Side-chain substitutions in a nanobody against a Rhizobium DUF982 domain-containing protein

The site on this Rhizobium DUF982 domain-containing protein mixes nonpolar side chains with amides, acids and bases, spread over helices and loops. A binder has to cover the nonpolar surface while compensating the polar groups for the water they lose. All structures and binding effects here are computed, not measured, and may be mistaken.

Target sequence: MAQWWSKPVIVETRKTGDRLVISNSERAAEYMLSEWPTLEDGQAYKAAQKALQQSHDGKLEAEKAREAFLAALAEGEVFVFDE

Starting nanobody: QVQLQESGGGLVQPGGSLRLSCAASGFTSSTLVEYWVRQAPEKGLEWVSTIIGGRGKIYYKDSVKGRFTVSRDNAKNTLYLQMNSLKPEDAAQYYCAKSLFLIDPDEISDSSFDYRGQGTQVTVSS

A model of the two together, with the target as the first chain:
């Protein structure tokens, strides 16, 4: 069951000028698999995938998964837009 | 109805080859990570390969690199594992599996996957 984050994360897609609004762990995982602009082997990238899965399984609070996703974005130097 | 069906297992001599197939049906357009895993009797589940189809990335367990090759026929929605130079330690029940997430090979367990087939047996005789 998808659990929505209280604050969305807004990121750029591979198509310049487009952006996506990500509000849950499942959409974040999809972004990390299909839209990720750098290598998928960083420490924070791996930790985020695990946290997103744990949140999906009901074993981690949704906001903790969001925090892990933000750390992966910072590691990958992915632009995050302000609301 | 989502299903995964493995086939192609059998009995081979050491050094022999087999090609396993994983036919998938009922899956939606969601992006999934695909895996080959295996399990020998009385042992835990062992990671073999990870396939990130949308990005064309394939990872292999070190002990099978150079001997095993993954390929895909998208028209048939079928994943293949070509196994060459088979060794006795490769004997196992082989499964294909899918998950929404990229799972650390060191943390793979029975509960790691959203979908897994029934498996196909690979036996390597001495």
């Amino acid at each position: 069951m998808a659990q929505w984050w209280s604050k969305p994360v807004i990121v750029e897609t591979r198509k310049t000028g487009d952006r996506l609004v990500i509000s849950n762990s499942e959409r974040a995982a999809e972004y990390m698999l299909s839209e990720w602009p750098t290598l998928e082997d960083g420490q924070a990238y791996k930790a985020a995938q695990k946290a997103l899965q744990q949140s999906h399984d009901g074993k981690l609070e949704a906001e903790k998964a969001r925090e892990a996703f933000l750390a992966a974005l910072a590691e990958g130097e992915v632009f995050v837009f302000d609301e | 109805q989502v299903q995964l069906q493995e086939s192609g297992g059998g009995l081979v001599q050491p050094g022999g080859s087999l090609r396993l197939s994983c036919a998938a049906s009922g899956f939606t357009s969601s992006t999934l990570v695909e895996y080959w895993v295996r399990q020998a009797p009385e042992k835990g589940l062992e990671w073999v390969s990870t396939i990130i189809g949308g990005r064309g990335k394939i990872y292999y367990k070190d002990s099978v690199k150079g001997r095993f090759t993954v390929s895909r026929d998208n028209a048939k929605n079928t994943l293949y594992l070509q196994m060459n130079s088979l060794k006795p330690e490769d004997a196992a029940q082989y499964y294909c599996a899918k998950s929404l997430f990229l799972i650390d090979p060191d943390e793979i367990s029975d509960s790691s996957f959203d979908y897994r087939g029934q498996g196909t047996q690979v036996t390597v005789s001495s």

Residues are numbered sequentially along each chain, without an antibody numbering scheme. Substituted residues belong to the binder, and the residues they contact belong to the target. Each trial is compared with the baseline, the best design up to that point.

Trial 1. The binder takes isoleucine in place of Thr31, which rests against target Glu30, and valine in place of Phe101, which lies against Ala29, Leu52, Gln53 and His56. Predicted binding is weaker, and both substitutions are dropped. No reliable complex emerges, but valine is plausibly too short to span the surface that the ring covers.

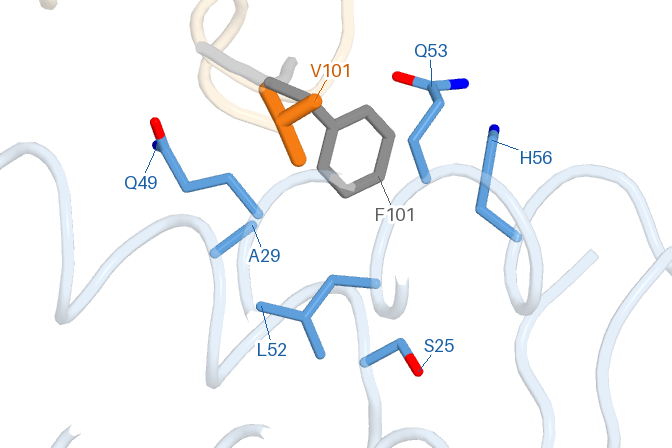
Valine in place of Phe101, with the old side chain gray, the new one orange and target residues, including Ala29, Leu52 and His56, blue. Here and below, any dashes link polar atoms that lie close in one sampled model; some don't hold up in repeat predictions, and the text doesn't count them.

Trial 2. Valine in place of Arg55 accompanies leucine in place of Ile103. The arginine forms a salt bridge with target Glu40 and a hydrogen bond to the Trp36 backbone, but sits near the positive Arg14; Ile103 grazes Gln53. Predicted binding is essentially unchanged, so the baseline stands. Val55 only brushes Arg14 and Leu33, and Leu103 still grazes Gln53. Relief from charge repulsion may offset the lost bonds.

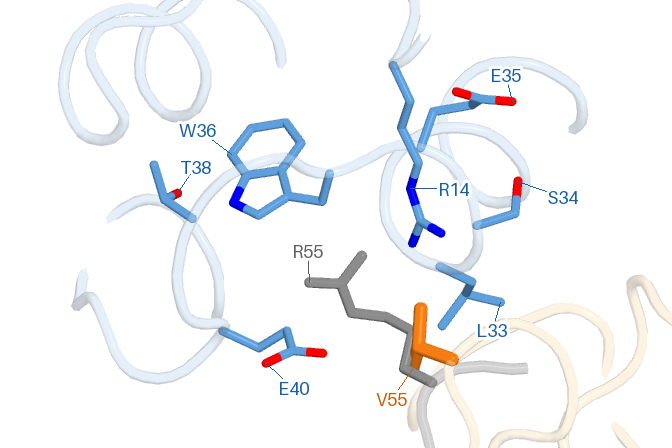
Valine in place of Arg55, near target Arg14, Trp36 and Glu40.

Trial 3. CDR3 receives threonine in place of Leu102 and tyrosine in place of Ser112. The original residues hydrogen-bond through their backbones to target Gln49 and Gln53, respectively, and the leucine also leans on Gln49. The result is weaker predicted binding, and neither is kept. The new contacts are uncertain; either a β-branched side chain or a bulky ring might disturb those backbone bonds.

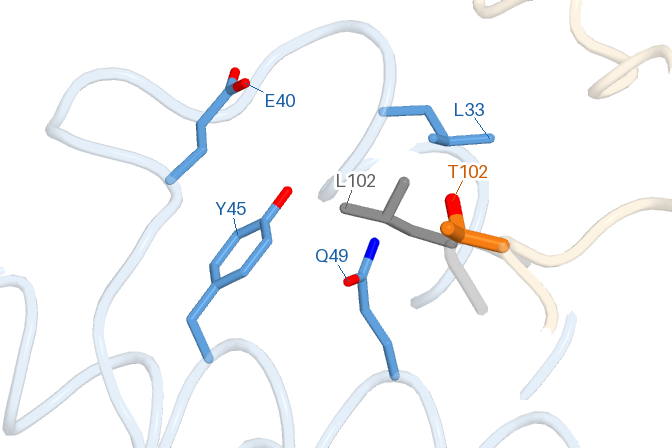
Threonine in place of Leu102, near target Tyr45 and Gln49.

Trial 4. This trial puts glutamine in place of Leu100, which lightly touches target Glu26, Ala29, Leu33 and His56, and glutamate in place of Leu102, the partner of Gln49. Predicted binding is stronger, and the pair enters the baseline. Gln100 keeps the light contacts, while Glu102 stays against Gln49 without the backbone bond. Binder Arg55 gains a hydrogen bond to Tyr45, leaves Arg14 behind, and loses its Trp36 bond and Glu40 salt bridge. The gain may reflect this rearrangement or a better match of polar side chains to partly polar surroundings.

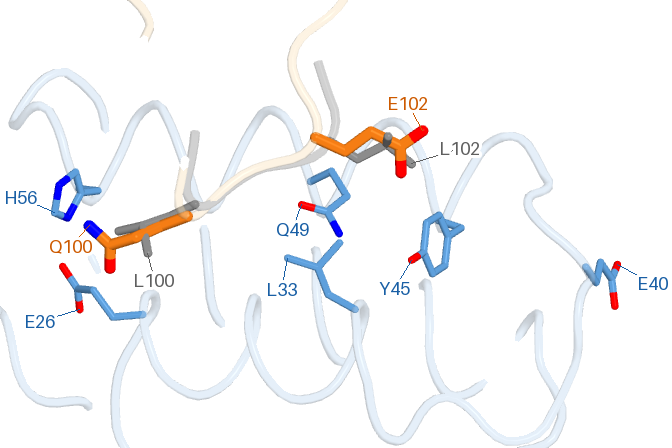
Glutamine in place of Leu100 and glutamate in place of Leu102, with target Tyr45, Gln49 and His56.

Trial 5. Proline in place of Glu102, which lies against target Gln49, comes with valine in place of Ile108, which has no lasting target contact. Predicted binding is much weaker, and the baseline is retained. The variant cannot be placed with confidence. Proline's restricted backbone may distort CDR3, although its effect is not isolated.

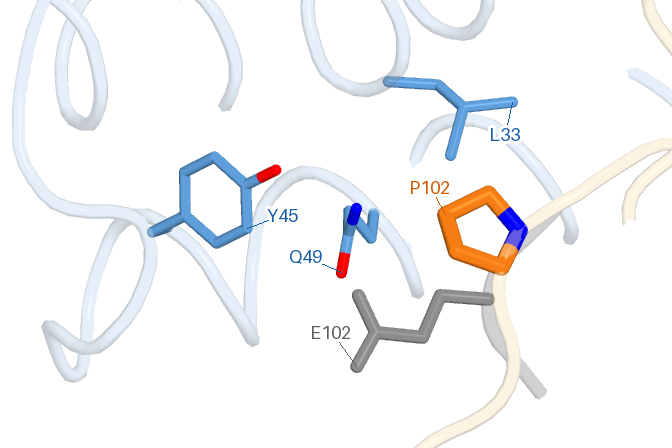
Proline in place of Glu102, near target Leu33, Tyr45 and Gln49.

Trial 6. Leucine returns in place of Glu102, beside target Gln49, with glutamate in place of Ser111, which makes no consistent contact. Little changes in predicted binding, and neither is adopted. Leu102 restores the backbone bond to Gln49, and Glu111 finds no partner. Binder Arg55 trades Tyr45 and Leu33 for its earlier place by Trp36 and Arg14, and binder Lys57 pairs with Glu40. Leucine and glutamate thus seem comparable here, hinting that Gln100 contributes to the gain in trial 4.

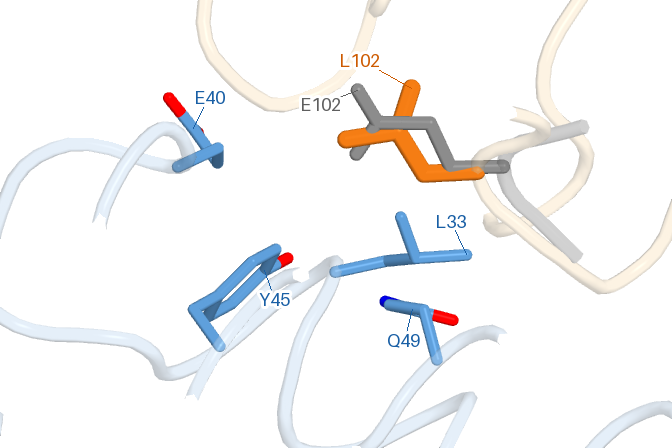
Leucine in place of Glu102, near target Tyr45 and Gln49.

Trial 7. The substitutions are tyrosine in place of Gly54, which skims target Arg14, Leu33 and Ser34, and arginine in place of Glu107, which forms a salt bridge with Lys50. Both are discarded, as predicted binding is much weaker. No dependable arrangement is found. Charge reversal opposite Lys50 is a likely cost, and the tyrosine may add crowding.

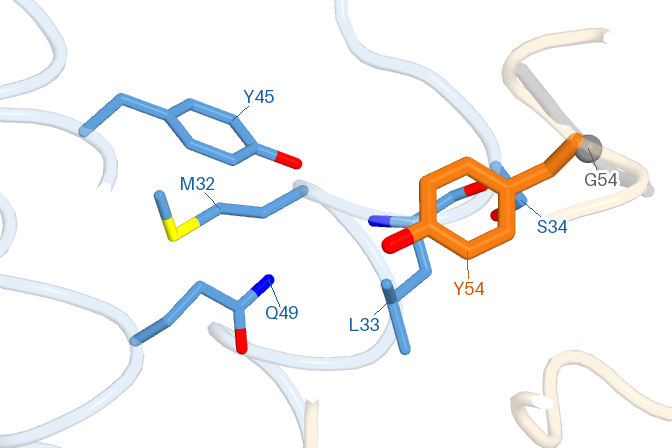
Tyrosine in place of Gly54, overlaid on the baseline pose near target Leu33 and Ser34.

Trial 8. Lysine in place of Tyr59, a hydrogen-bond partner of target Asp41, is paired with leucine in place of Phe101, which covers Ala29, Leu52, Gln53 and His56. The variant has much weaker predicted binding and is set aside. Its contacts are unresolved. As in trial 1, losing the flat aromatic ring may be responsible, though neither trial tests that alone.

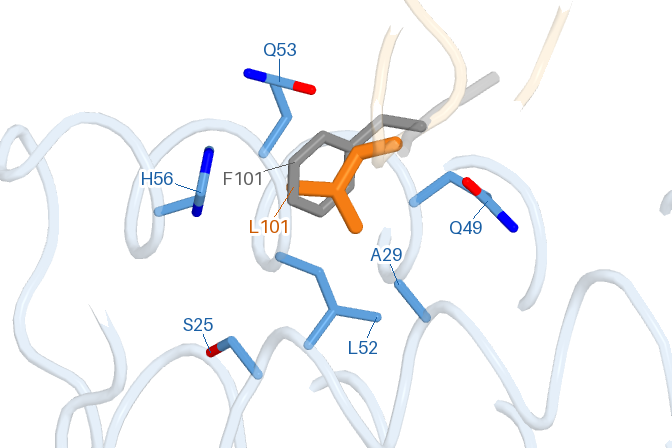
Leucine in place of Phe101, near target Ala29, Leu52, Gln53 and His56.

Trial 9. CDR2 takes proline in place of Gly54 and glutamate in place of Arg55. The glycine skims target Arg14, Leu33 and Ser34; the arginine lies against Leu33, Leu39 and Tyr45 and hydrogen-bonds to Tyr45 and the Thr38 and Glu40 backbones. Predicted binding is far weaker, leaving the baseline as it is. The complex is poorly defined, but glutamate cannot donate arginine's hydrogen bonds, and proline may strain the loop.

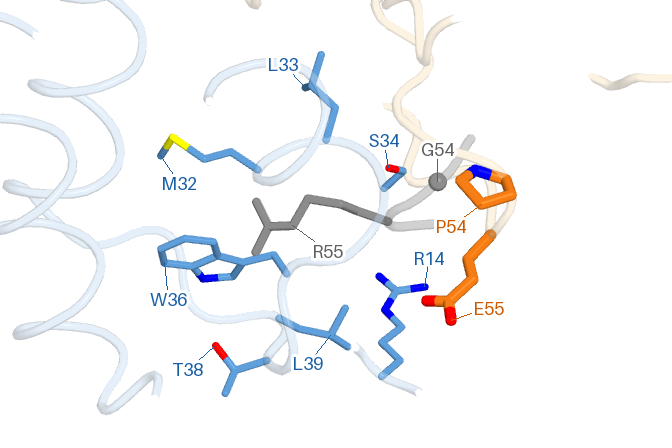
Proline in place of Gly54 and glutamate in place of Arg55, overlaid on the baseline pose near target Leu33, Thr38 and Leu39.

Trial 10. Threonine in place of Tyr59, which bonds to target Asp41, joins tryptophan in place of Phe101, on the patch around Ala29 and Leu52. Predicted binding holds about level, and the baseline stays. Trp101 keeps the phenylalanine's contacts and reaches Glu26, Thr59 loses Asp41, and binder Glu102 gains a hydrogen bond to Tyr45. The patch apparently accepts a larger ring, though a gain and a loss could be cancelling.

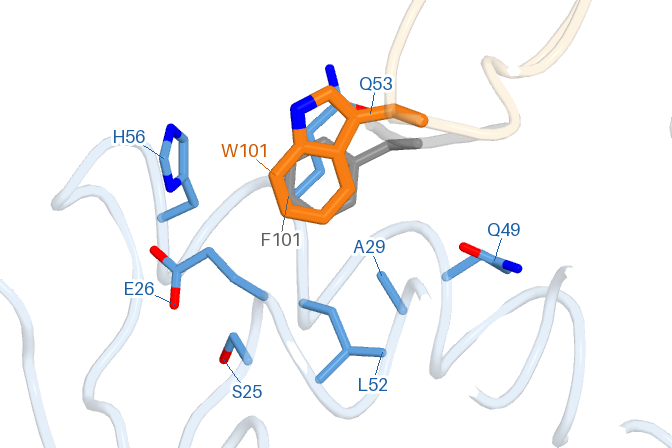
Tryptophan in place of Phe101, near target Glu26, Ala29, Leu52 and His56.

Trial 11. The binder receives alanine in place of Val33, which touches target Leu33, and histidine in place of Gly53, which has no regular partner. Predicted binding is much stronger, and both are carried forward. Ala33 still meets Leu33, His53 makes no persistent target contact, and binder Glu102 gains a hydrogen bond to Tyr45. These contacts do not explain so large a gain; a change in loop shape is one possibility.

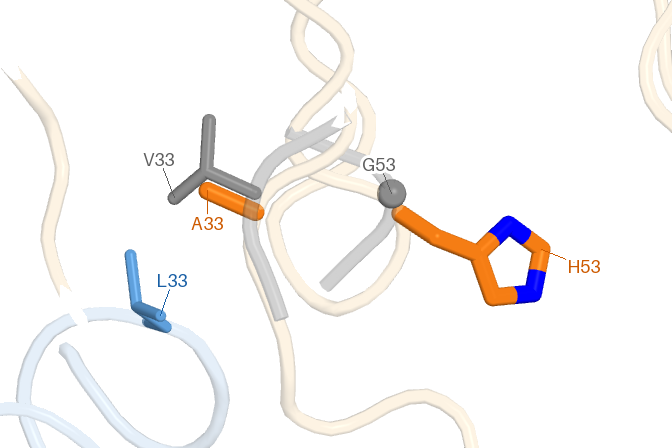
Alanine in place of Val33 and histidine in place of Gly53, with target Leu33.

Trial 12. Leucine in place of Gly54, whose backbone now bonds to target Arg14, is combined with lysine in place of Tyr59, which bonds to Asp41. With stronger predicted binding, this becomes the baseline. Leu54 rests on Ser34, and Lys59 forms a salt bridge with Asp41. Binder Arg55 gains contact with Ser34 and a bond to the Met32 backbone but gives up a salt bridge with Asp41; it and binder Lys57 lose bonds to the Leu39 backbone. Added packing and the new charge pair may both help. Tolerance of Lys59 here also points toward Leu101 as the liability in trial 8.

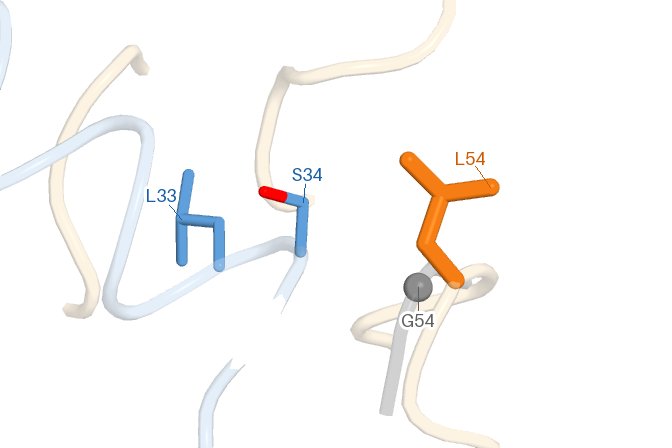
Leucine in place of Gly54, beside target Leu33 and Ser34.

Trial 13. Phenylalanine in place of Ser99, which grazes target Leu33, comes with glycine in place of Glu102, which contacts and hydrogen-bonds to Tyr45 and Gln49 despite the nearby negative Asp41. Predicted binding is much weaker, and neither is retained. Without a trustworthy pose the cause is uncertain: glycine removes side-chain contacts and may loosen the loop, while phenylalanine may not fit.

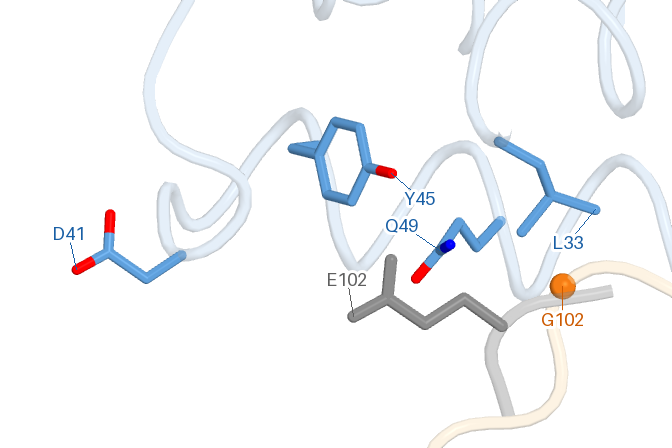
Glycine in place of Glu102, near target Asp41, Tyr45 and Gln49.

Trial 14. This variant has glutamate in place of Leu54, which rests on target Ser34, and histidine in place of Arg55. The arginine nestles among Leu33, Ser34, Trp36 and Tyr45, bonding to Tyr45 and the Met32 and Thr38 backbones. Binding is predicted to be weaker, so the baseline remains. Glu54 still meets Ser34. His55 touches Trp36 and Leu39 and bonds to the Trp36 and Thr38 backbones, but loses Met32 and Tyr45, suggesting that arginine's reach matters.

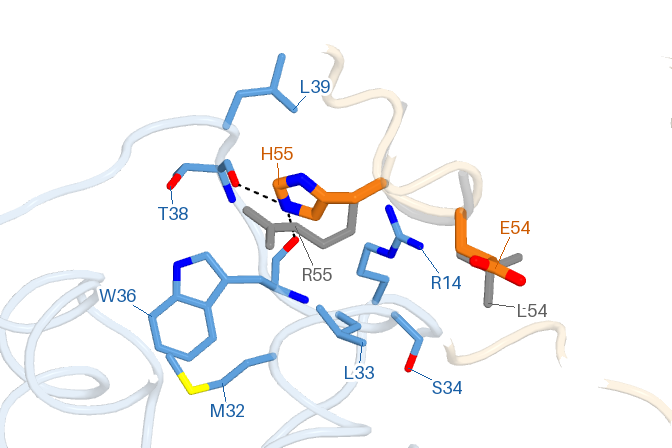
Glutamate in place of Leu54 and histidine in place of Arg55, near target Ser34, Trp36 and Thr38.

Trial 15. Arginine in place of Thr31, next to target Glu30, accompanies phenylalanine in place of Arg55, the partner of Met32, Thr38 and Tyr45. Much weaker predicted binding rules out the pair. No convincing complex is obtained. Phenylalanine's inability to replace those hydrogen bonds is a plausible cause, though the bulk of Arg31 could contribute.

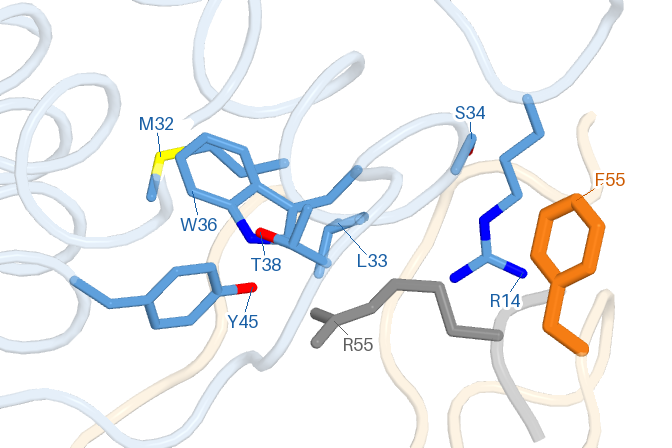
Phenylalanine in place of Arg55, near target Met32, Thr38 and Tyr45.

Trial 16. The binder takes isoleucine in place of Arg55, with its bonds to target Met32, Thr38 and Tyr45, and tyrosine in place of Lys57, which lies along Leu39 and pairs with Asp41. Predicted binding is far weaker, and both are dropped. The geometry is unclear, but removing two positive hydrogen-bond donors probably leaves this acidic loop poorly matched.

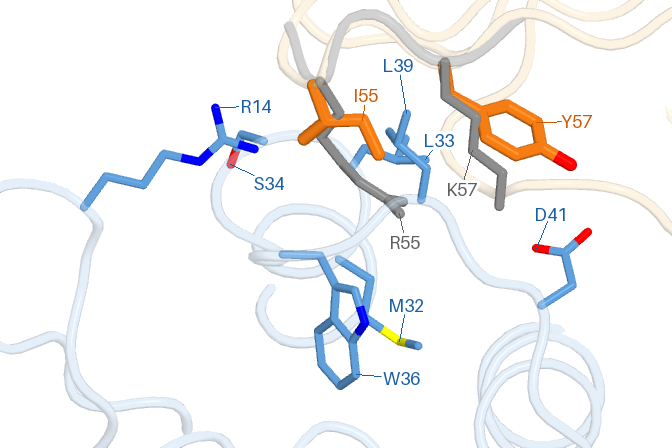
Isoleucine in place of Arg55 and tyrosine in place of Lys57, overlaid on the baseline pose near target Trp36, Leu39 and Asp41.

Trial 17. Valine in place of Leu54, on target Ser34, is tried with phenylalanine in place of Arg55, which links Met32, Thr38 and Tyr45. The baseline is kept because predicted binding is much weaker. The new contacts cannot be assigned. The resemblance to trial 15 implicates their shared substitution, without isolating it.

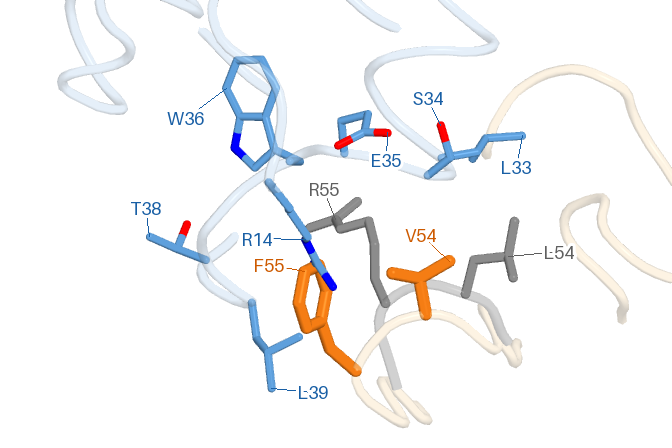
Valine in place of Leu54 and phenylalanine in place of Arg55, overlaid on the baseline pose near target Ser34, Trp36 and Thr38.

Trial 18. Valine in place of Gly56, which brushes target Leu39, joins histidine in place of Gln100, which now hydrogen-bonds to His56. Predicted binding is weaker, and neither is adopted. Val56 still only brushes Leu39, while His100 loses the bond and merely grazes Ala29 and Leu33. The flexible amide may reach His56 more readily, and valine may also constrain CDR2.

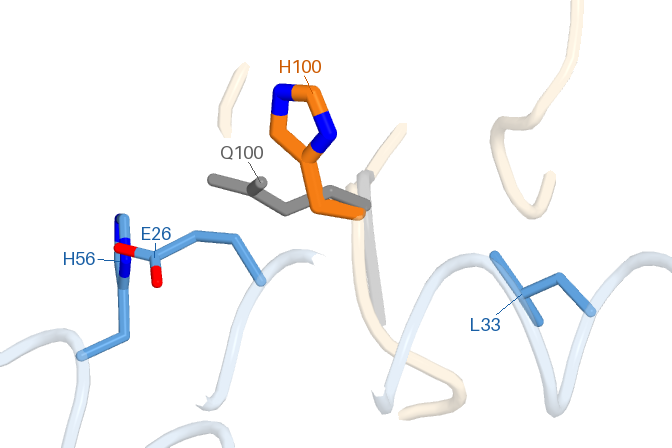
Histidine in place of Gln100, near target Glu26, Leu33 and His56.

The best design overall comes from trial 12, with much stronger predicted binding than the start and a confidently modelled interface. It carries Ala33, His53, Leu54, Lys59, Gln100 and Glu102.

Final nanobody: QVQLQESGGGLVQPGGSLRLSCAASGFTSSTLAEYWVRQAPEKGLEWVSTIIHLRGKIKYKDSVKGRFTVSRDNAKNTLYLQMNSLKPEDAAQYYCAKSQFEIDPDEISDSSFDYRGQGTQVTVSS

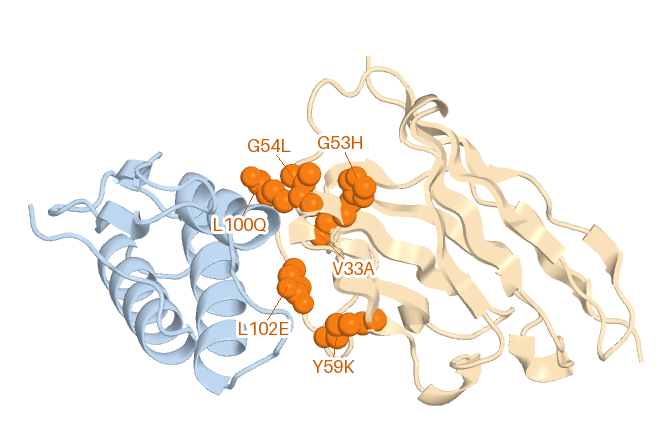
The final complex, with the target pale blue, the binder pale orange and side chains that differ from the start as orange spheres.

Against this target, the predictions favor long, positive side chains in CDR2. Binder Arg55 bonds to the target backbone and Tyr45, while binder Lys57 and Lys59 pair with Asp41. In CDR3 they favor an aromatic ring at position 101 over target Ala29, Leu52, Gln53 and His56, glutamine at 100 beside His56, glutamate or leucine at 102 against Gln49, and an acid at 107 opposite Lys50. Binder Thr31, Ala33, Ile52 and Leu54 complete the packing along target Glu30, Leu33 and Ser34, and the largest predicted gain comes from the small Ala33 together with His53.

The predictions disfavor aliphatic residues at binder position 101, threonine, proline or glycine at 102, and charge reversal at 107. They also disfavor replacing Arg55 once it engages target Tyr45, although valine is tolerated there in the starting design. Because every trial changes two residues, each preference for a single position remains an inference.